# Reading an antibody interface on HupF

The starting design is an antibody Fv that sits across two neighbouring patches of HupF, a hydrogenase assembly protein from Pseudomonadota. Structures and binding outcomes here all come from prediction, with nothing measured in a laboratory.

Target: MCLAHPMKVLSLEGPSSAICDHAGKAQRVDIAFIDELAPGDWVTVHLGIAREKVSEADARQITDALSALDMVRRGETDIDHLFADLVDREPPRPPVSGPRDES

Starting design: VH: QVQLQESGPGLVKPSQTLSLTCSFSGFSLSTKFIGVGWIRQPSGKGLEWLAHIARRDITYYNPSLKSRLTISKDTSKNQVSLKITSVTAADTAVYFCARIDLDYANIDDWGQGTLVTVSS VL: DIQMTQSTSSLSASVGDRVTITCRASQDIGDALSWYQQKPGKAVKLLIYYADELQSGVPSRFSGSGSGTDYTLTISSLQQEDFATYFCLQAYGSLYTFGQGTKLEIK

Folding the sequences together gives this model.
């Protein structure tokens, strides 16, 4: 099951595509559904599609929550310093930190 | 309730433009993350995605064919059209219209397909 | 461009067998992987999305697994009606690539 990940926009490749940084690796991301995006901005990305623009502070909070989830999965017990409520505590269906489309 | 129906010429001569129309019902192209697209399959071969279109005329094309493809929509008629220029025998295939769910990255409803033959 | 390899073009099995079909992507596709069933005279049918989510109305003997670059469709107990061609699709970043297809023949 795939969760939305925060990524930093590095450059724009026209109106529908951007190169984003995820954990030090550049990735092409479809940005067609995001208004007013610039290099240095942060987006949440799921399945290679940017879902929402977020602040750097929120991006860090989401990253910490994902790290805490991964540590729990691996059986690590000392997560107090990283813990935040994880996005989408519901069944792991479509996702995801963002609201579901009902279509 | 979701239905998609392809309409095409059946036979097209080489070098001409192939035009296909998809008429659909049971959903709207104004919905975020919903698209309509085209996939083709030459006889005895695999599936090849061609293009899809979503709200506000957001369009996506197979990079290897982009120079020959134009996808468009007519929201008043619930139709999506594909044009392929300069056709050759390699464009002979069954052409499918399908609903694209960009949110879940899948193709969740398909038409039955229409055969297009490119022949002199 | 992301390429998909579905190396087995045809596969024969008996009713009741467990069957696996694999796809490999040329790069990490973040579980943007779905599986399709094609039968002659029938509309193409979505089976699995998000690598492992079962589409509504699809029998539970179908399952998906994998992550990153390697993905698998499993039929746990093959039935007579499962004779078909199976395709994987990657859809990362809204650009789509199908695997070559695997024709499943039932003896």
């Amino acid at each position: 099951m795939c969760l939305a990940h925060p990524m930093k926009v590095l450059s724009l490749e026209g109106p529908s595509s951007a190169i984003c940084d995820h954990a030090g690796k550049a990735q092409r991301v479809d940005i067609a559904f995001i208004d007013e995006l610039a290099p240095g901005d942060w987006v949440t990305v799921h399945l290679g599609i940017a879902r929402e623009k977020v602040s750097e502070a929120d991006a860090r909070q989401i990253t910490d929550a994902l790290s805490a989830l991964d540590m729990v999965r691996r059986g690590e017990t000392d997560i107090d310093h990283l813990f935040a409520d994880l996005v989408d505590r519901e069944p792991p269906r479509p996702p995801v930190s963002g609201p579901r489309d009902e279509s | 309730q979701v239905q998609l129906q392809e309409s095409g010429p059946g036979l097209v001569k080489p070098s001409q433009t192939l035009s296909l129309t998809c008429s659909f019902s049971g959903f709207s192209l104004s919905t975020k993350f919903i698209g309509v697209g085209w996939i083709r399959q030459p006889s005895g071969k695999g599936l090849e995605w061609l293009a899809h279109i979503a709200r506000r005329d957001i369009t996506y094309y197979n990079p290897s064919l982009k120079s020959r493809l134009t996808i468009s929509k007519d929201t008043s008629k619930n139709q999506v059209s594909l044009k392929i220029t300069s056709v050759t025998a390699a464009d002979t295939a069954v052409y499918f219209c399908a609903r694209i769910d960009l949110d879940y990255a899948n193709i969740d409803d398909w038409g039955q397909g229409t055969l297009v033959t490119v022949s002199s | 461009d992301i390429q998909m390899t579905q190396s087995t073009s045809s596969l024969s099995a008996s009713v009741g067998d467990r069957v696996t079909i694999t796809c490999r992507a040329s790069q990490d596709i973040g579980d943007a992987l779905s599986w399709y069933q094609q039968k002659p005279g029938k509309a193409v049918k979505l089976l699995i999305y998000y690598a492992d989510e079962l589409q509504s109305g699809v029998p539970s003997r179908f399952s998906g697994s994998g992550s990153g670059t390697d993905y698998t469709l499993t039929i746990s107990s093959l039935q007579q009606e499962d004779f078909a061609t199976y395709f994987c699709l990657q859809a990362y970043g809204s650009l789509y690539t199908f695997g070559q297809g695997t024709k499943l023949e039932i003896k």

Numbering is sequential along each chain. Binder residues are labelled VH or VL, and all others belong to the target.

The VH loops gather around target Phe33 and reach Arg51, while the VL loops surround target Leu47. Both chains hydrogen-bond to target Asp30. Each candidate is built on, and compared with, the incumbent, the best design so far.

## Around target Asp30 and Leu47

The first candidate is VL Asp52→Val + VL Ser94→Asp. VL Asp52 has no stable contact, while VL Ser94 hydrogen-bonds to Asp30. It is predicted to bind worse. The valine stays clear of the target, and the aspartate only grazes Asp30. Replacing a hydrogen-bond donor with a negative charge beside another acid is the likely cost.

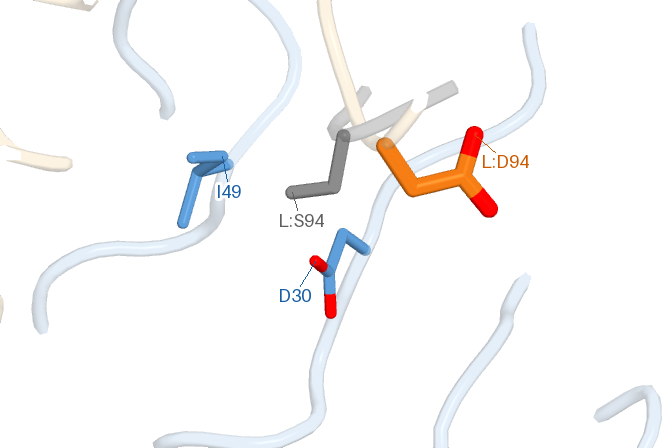
VL Ser94→Asp near target Asp30 and Ile49, with the old side chain gray, the new one orange and target residues blue. Here and below, any dashes link polar atoms that lie close in one sampled model; the text counts only contacts that most of the models share.

Next comes VH Tyr104→Glu + VH Ala105→Leu, where the tyrosine brushes Leu47 and the alanine packs against it. Predicted binding is worse. The glutamate finds no partner, although the leucine reaches both Leu47 and Ile49. Extra hydrophobic contact is apparently no guarantee of improvement.

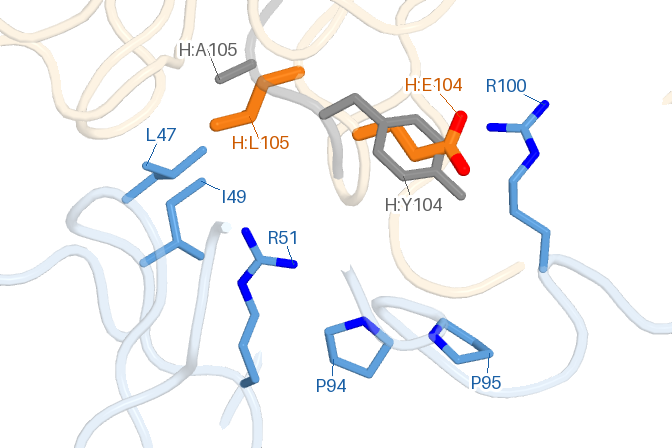
VH Tyr104→Glu + VH Ala105→Leu near target Leu47, Ile49 and Arg51.

VH Lys32→Leu + VH Ile58→Leu alters two residues resting on target Phe33, the isoleucine also touching target Ala32. This candidate is predicted to bind worse. Both leucines keep those contacts, but VH Phe33 loses its packing against Arg51, so the new shapes may disturb their neighbours.

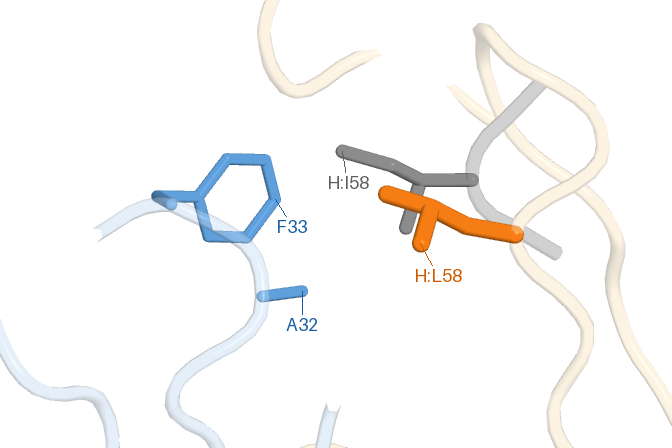
VH Ile58→Leu beside target Ala32 and Phe33.

In VH Ile34→Arg + VL Tyr50→Trp, the isoleucine has no lasting contact and the tyrosine lies against His46 and Leu47. The prediction is essentially unchanged. The arginine also stays off the target, while the tryptophan keeps His46 and trades Leu47 for Met1. Another aromatic ring seems acceptable here, but the incumbent stays.

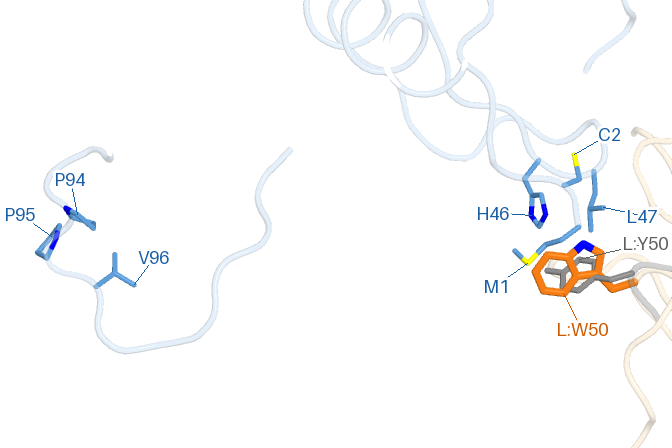
VL Tyr50→Trp near target Met1, His46 and Leu47.

VL Gly93→Met + VL Ser94→Asp replaces a glycine whose backbone hydrogen-bonds to Arg28 and Leu47, along with the serine that bonds to Asp30. The pair is predicted to bind worse. Methionine keeps the Leu47 bond and packs along Arg28 to Asp30 and Gly48. The aspartate touches Ile49 but sits close to Asp30, again suggesting charge repulsion.

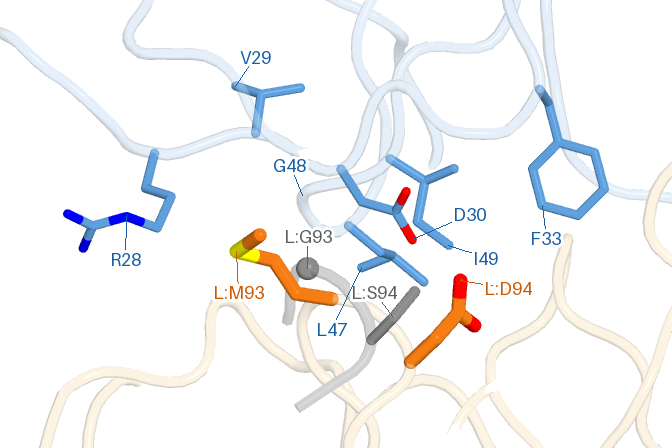
VL Gly93→Met + VL Ser94→Asp near target Arg28, Asp30 and Leu47.

VH Ile58→Leu + VL Glu53→Gly revisits the isoleucine on target Ala32 and Phe33 and removes a glutamate that skims Met1. Binding is predicted to be worse. The pose shifts: leucine adds contact with Asp30, glycine touches nothing, and VH Arg55 and VH Arg56 gain polar bonds. Meanwhile VH Ala105 and VL Tyr92 leave Leu47, which may outweigh those gains.

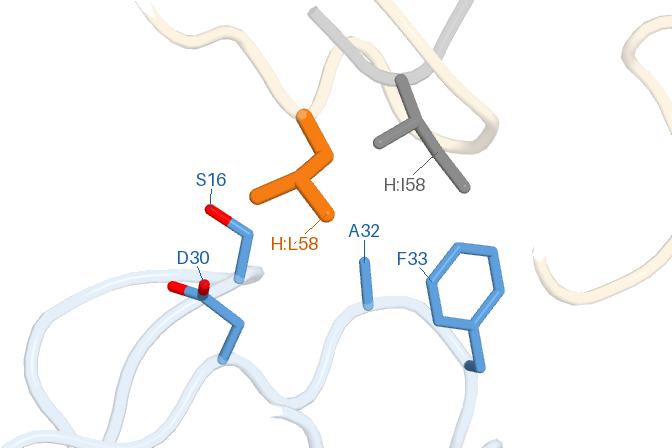
VH Ile58→Leu near target Asp30, Ala32 and Phe33.

## CDR-H3 and CDR-H2 beside target Phe33

VH Leu102→Phe + VH Tyr104→Asp changes a leucine packed on target Phe33 and the tyrosine at the edge of Leu47. It is predicted to bind better and becomes the incumbent. The new ring packs against target Phe33, while the aspartate only brushes Leu47. VH Ala54 replaces VH Ile58 against target Phe33, and VH Arg55 gains a hydrogen bond to that residue's backbone and a salt bridge to Asp35. Aromatic packing is a plausible reason, though neither substitution is tested alone.

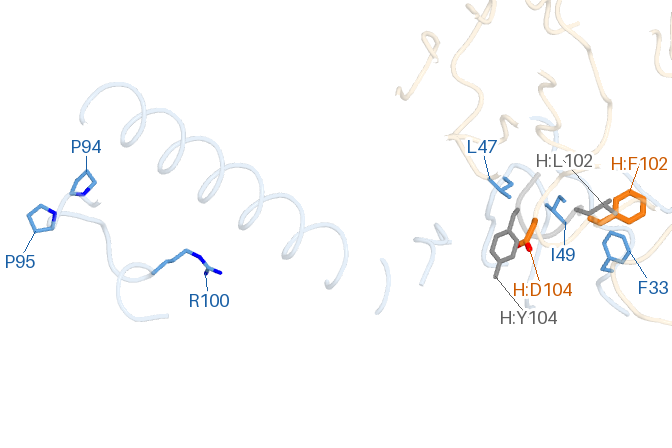
VH Leu102→Phe + VH Tyr104→Asp near target Phe33, Leu47 and Ile49.

In VH Ala54→Asn + VL Glu53→Arg, the alanine rests on target Phe33 and the glutamate now has no stable contact. The candidate is predicted to bind worse. Asparagine keeps the packing, and arginine just reaches Met1 and Cys2. VH Arg55 lets go of target Phe33, but VH Lys32 and VH Arg56 gain bonds to the target backbone, leaving the cause unclear.

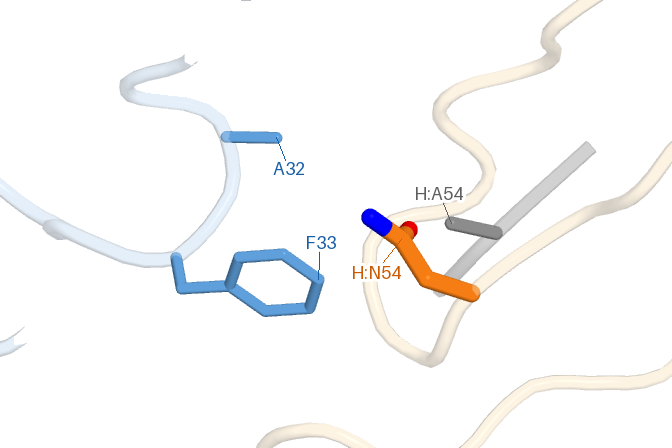
VH Ala54→Asn beside target Ala32 and Phe33.

VH Arg55→Pro + VH Asp103→Gln replaces residues that form salt bridges to Asp35 and Arg51 respectively, the arginine also holding target Phe33. Predicted binding stays about level, and the incumbent remains. Proline scarcely meets the target, while glutamine keeps a backbone hydrogen bond to Arg51. These salt bridges appear dispensable, perhaps because VH Arg56 compensates by bonding to the backbone of target Ala32.

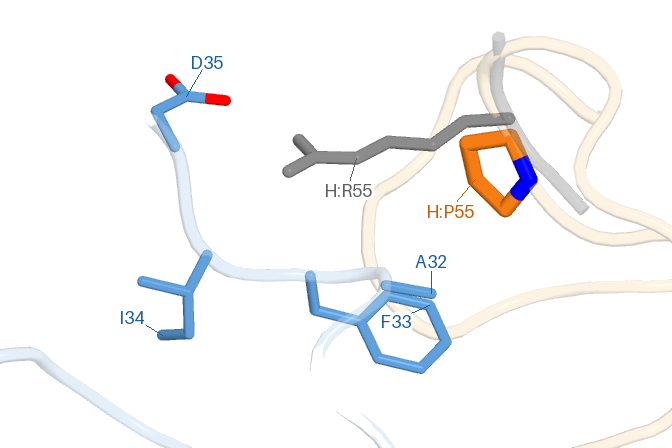
VH Arg55→Pro beside target Phe33 and Asp35.

## The aromatic contacts and their neighbours

VH Phe33→Pro + VH Tyr60→Leu removes one ring lying against target Phe33 and Arg51, and another that touches Ser16 and hydrogen-bonds to Asp30. The result is predicted to bind far worse. No reliable pose emerges, so new contacts cannot be read. Lost ring surface, the missing hydroxyl or proline's restricted backbone could each contribute.

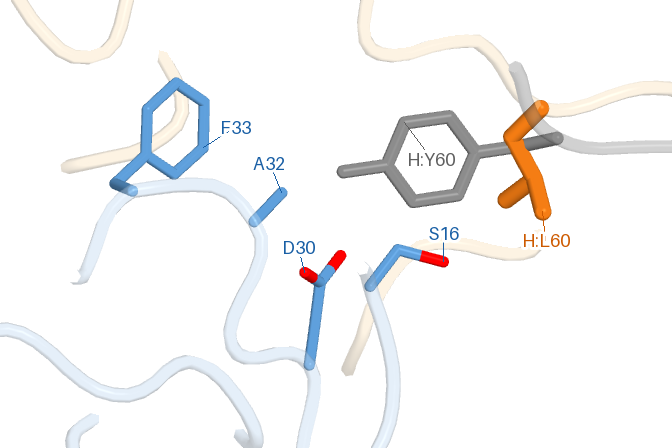
VH Tyr60→Leu near target Ser16 and Asp30.

VH Arg56→Val + VL Ala32→Phe replaces an arginine paired with Asp35 and an alanine tucked against Leu47. Predicted binding is much worse. In a shifted pose, valine packs on target Ala32 and Phe33, and phenylalanine on Leu47 and Gly48. VL Tyr92 loses Gln27 and Leu47. The bulky ring may displace it, and the lost salt bridge may add to the cost.

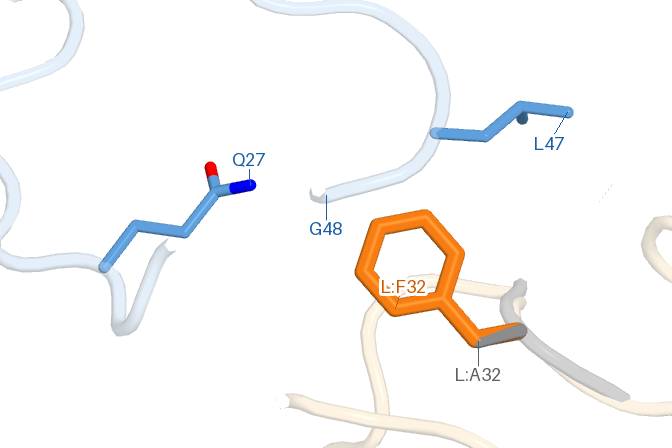
VL Ala32→Phe near target Gln27, Leu47 and Gly48, with the old binder overlaid on the new pose.

VH Arg55→Trp + VH Phe102→Tyr alters two residues on target Phe33, including the arginine that bonds to its backbone and to Asp35. This pair is predicted to bind worse. Both new rings pack on target Phe33, but the arginine's bonds vanish and VH Lys32 loses its packing there. Since proline was tolerated at VH 55, crowding or the added hydroxyl seems a likelier cause than the lost charge.

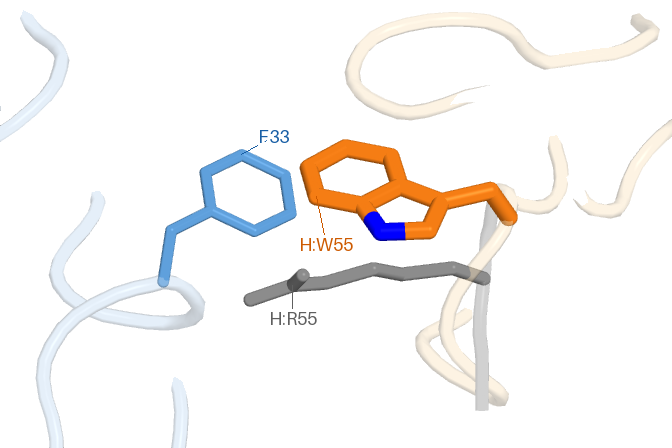
VH Arg55→Trp beside target Phe33, with the old binder overlaid on the new pose.

In VL Gly30→Leu + VL Tyr92→Val, the glycine grazes Leu47, while the tyrosine covers Leu47 and Gly48 and hydrogen-bonds to Gln27. Worse binding is predicted. Leucine adds little contact, valine makes none that lasts, and VL Tyr50 also slips off Leu47. Valine is probably too short to do the ring's work.

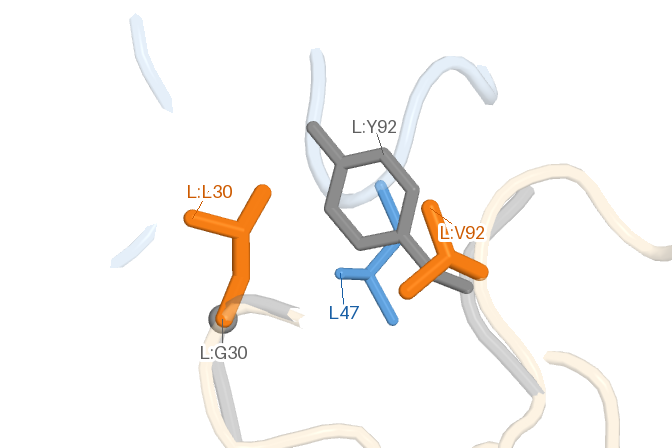
VL Gly30→Leu + VL Tyr92→Val near target Leu47, with the old binder overlaid on the new pose.

VH Gly35→Ala + VH Ala54→Asn changes a glycine with no steady target contact and the alanine on target Phe33. The candidate is predicted to bind better and takes over as incumbent. The pose shifts, and asparagine adds a hydrogen bond to the backbone of target Ala32. VH Arg56 and VH Lys32 also gain bonds to the target backbone, although VH Arg55 and VH Tyr60 lose some packing. The same asparagine fared worse alongside VL Glu53→Arg, so context seems to matter. VH Ala35, still off the target, may help position the loops.

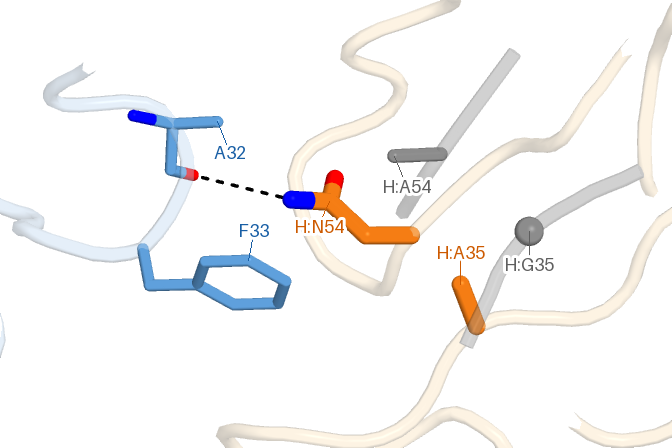
VH Gly35→Ala + VH Ala54→Asn near target Ala32 and Phe33.

VL Ala32→Val + VL Tyr50→Arg replaces two residues against Leu47, the tyrosine also meeting His46. It is predicted to bind far worse. Valine hardly touches Leu47, and arginine packs on Cys2 and Leu47. VL Tyr92 loses its packing and VL Gly93 its backbone bond to Leu47. Added bulk and charge probably disrupt this snug, largely nonpolar site.

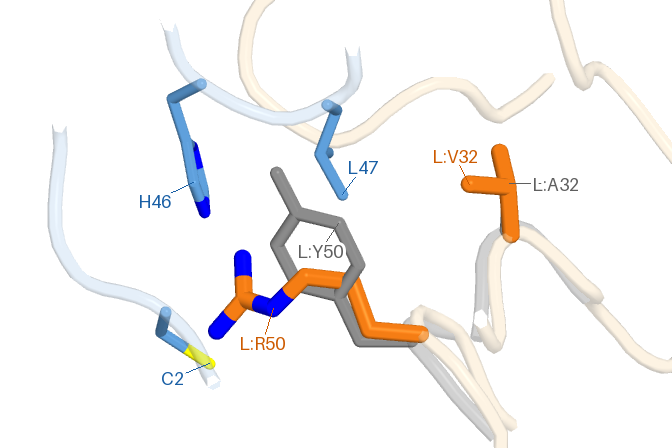
VL Ala32→Val + VL Tyr50→Arg near target Cys2, His46 and Leu47, with the old binder overlaid on the new pose.

## The interface as a whole

The best design carries VH Gly35→Ala + VH Ala54→Asn + VH Leu102→Phe + VH Tyr104→Asp, with VL unchanged. It is predicted to bind far better than the start, with moderate confidence in the modelled interface.

Final design: VH: QVQLQESGPGLVKPSQTLSLTCSFSGFSLSTKFIAVGWIRQPSGKGLEWLAHINRRDITYYNPSLKSRLTISKDTSKNQVSLKITSVTAADTAVYFCARIDFDDANIDDWGQGTLVTVSS VL: DIQMTQSTSSLSASVGDRVTITCRASQDIGDALSWYQQKPGKAVKLLIYYADELQSGVPSRFSGSGSGTDYTLTISSLQQEDFATYFCLQAYGSLYTFGQGTKLEIK

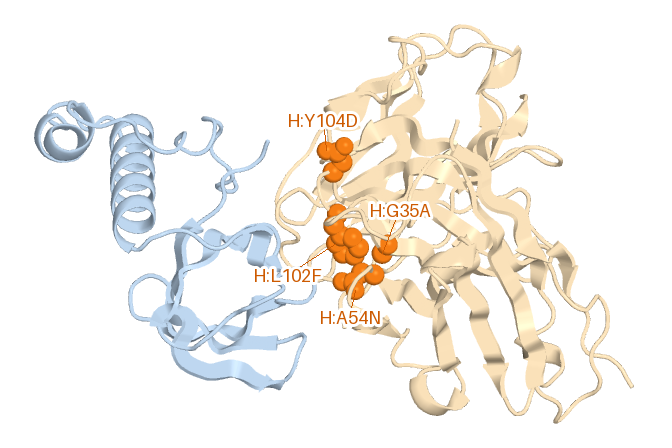
The final complex, with the target pale blue, the binder pale orange and side chains that differ from the start as orange spheres.

Because the substitutions came in pairs, preferences at single positions are inferences. Around target Phe33, the predictions favor phenylalanines at VH 33 and VH 102. Beside them, they favor hydrogen-bond donors, VH Asn54 (with VH Ala35) and VH Arg56, facing the target backbone from Ile31 to Ile34, with the arginine also pairing with Asp35.

Around target Leu47, they favor a small residue at VL 32, aromatic rings at VL 50 and VL 92, and an intact backbone bond from VL Gly93. Target Asp30 suits the hydroxyls of VH Tyr60 and VL Ser94. The predictions argue against an acid facing Asp30, extra bulk at VL 32, leucine in place of VH Ile58, and stripping away the rings that hold the two hydrophobic patches.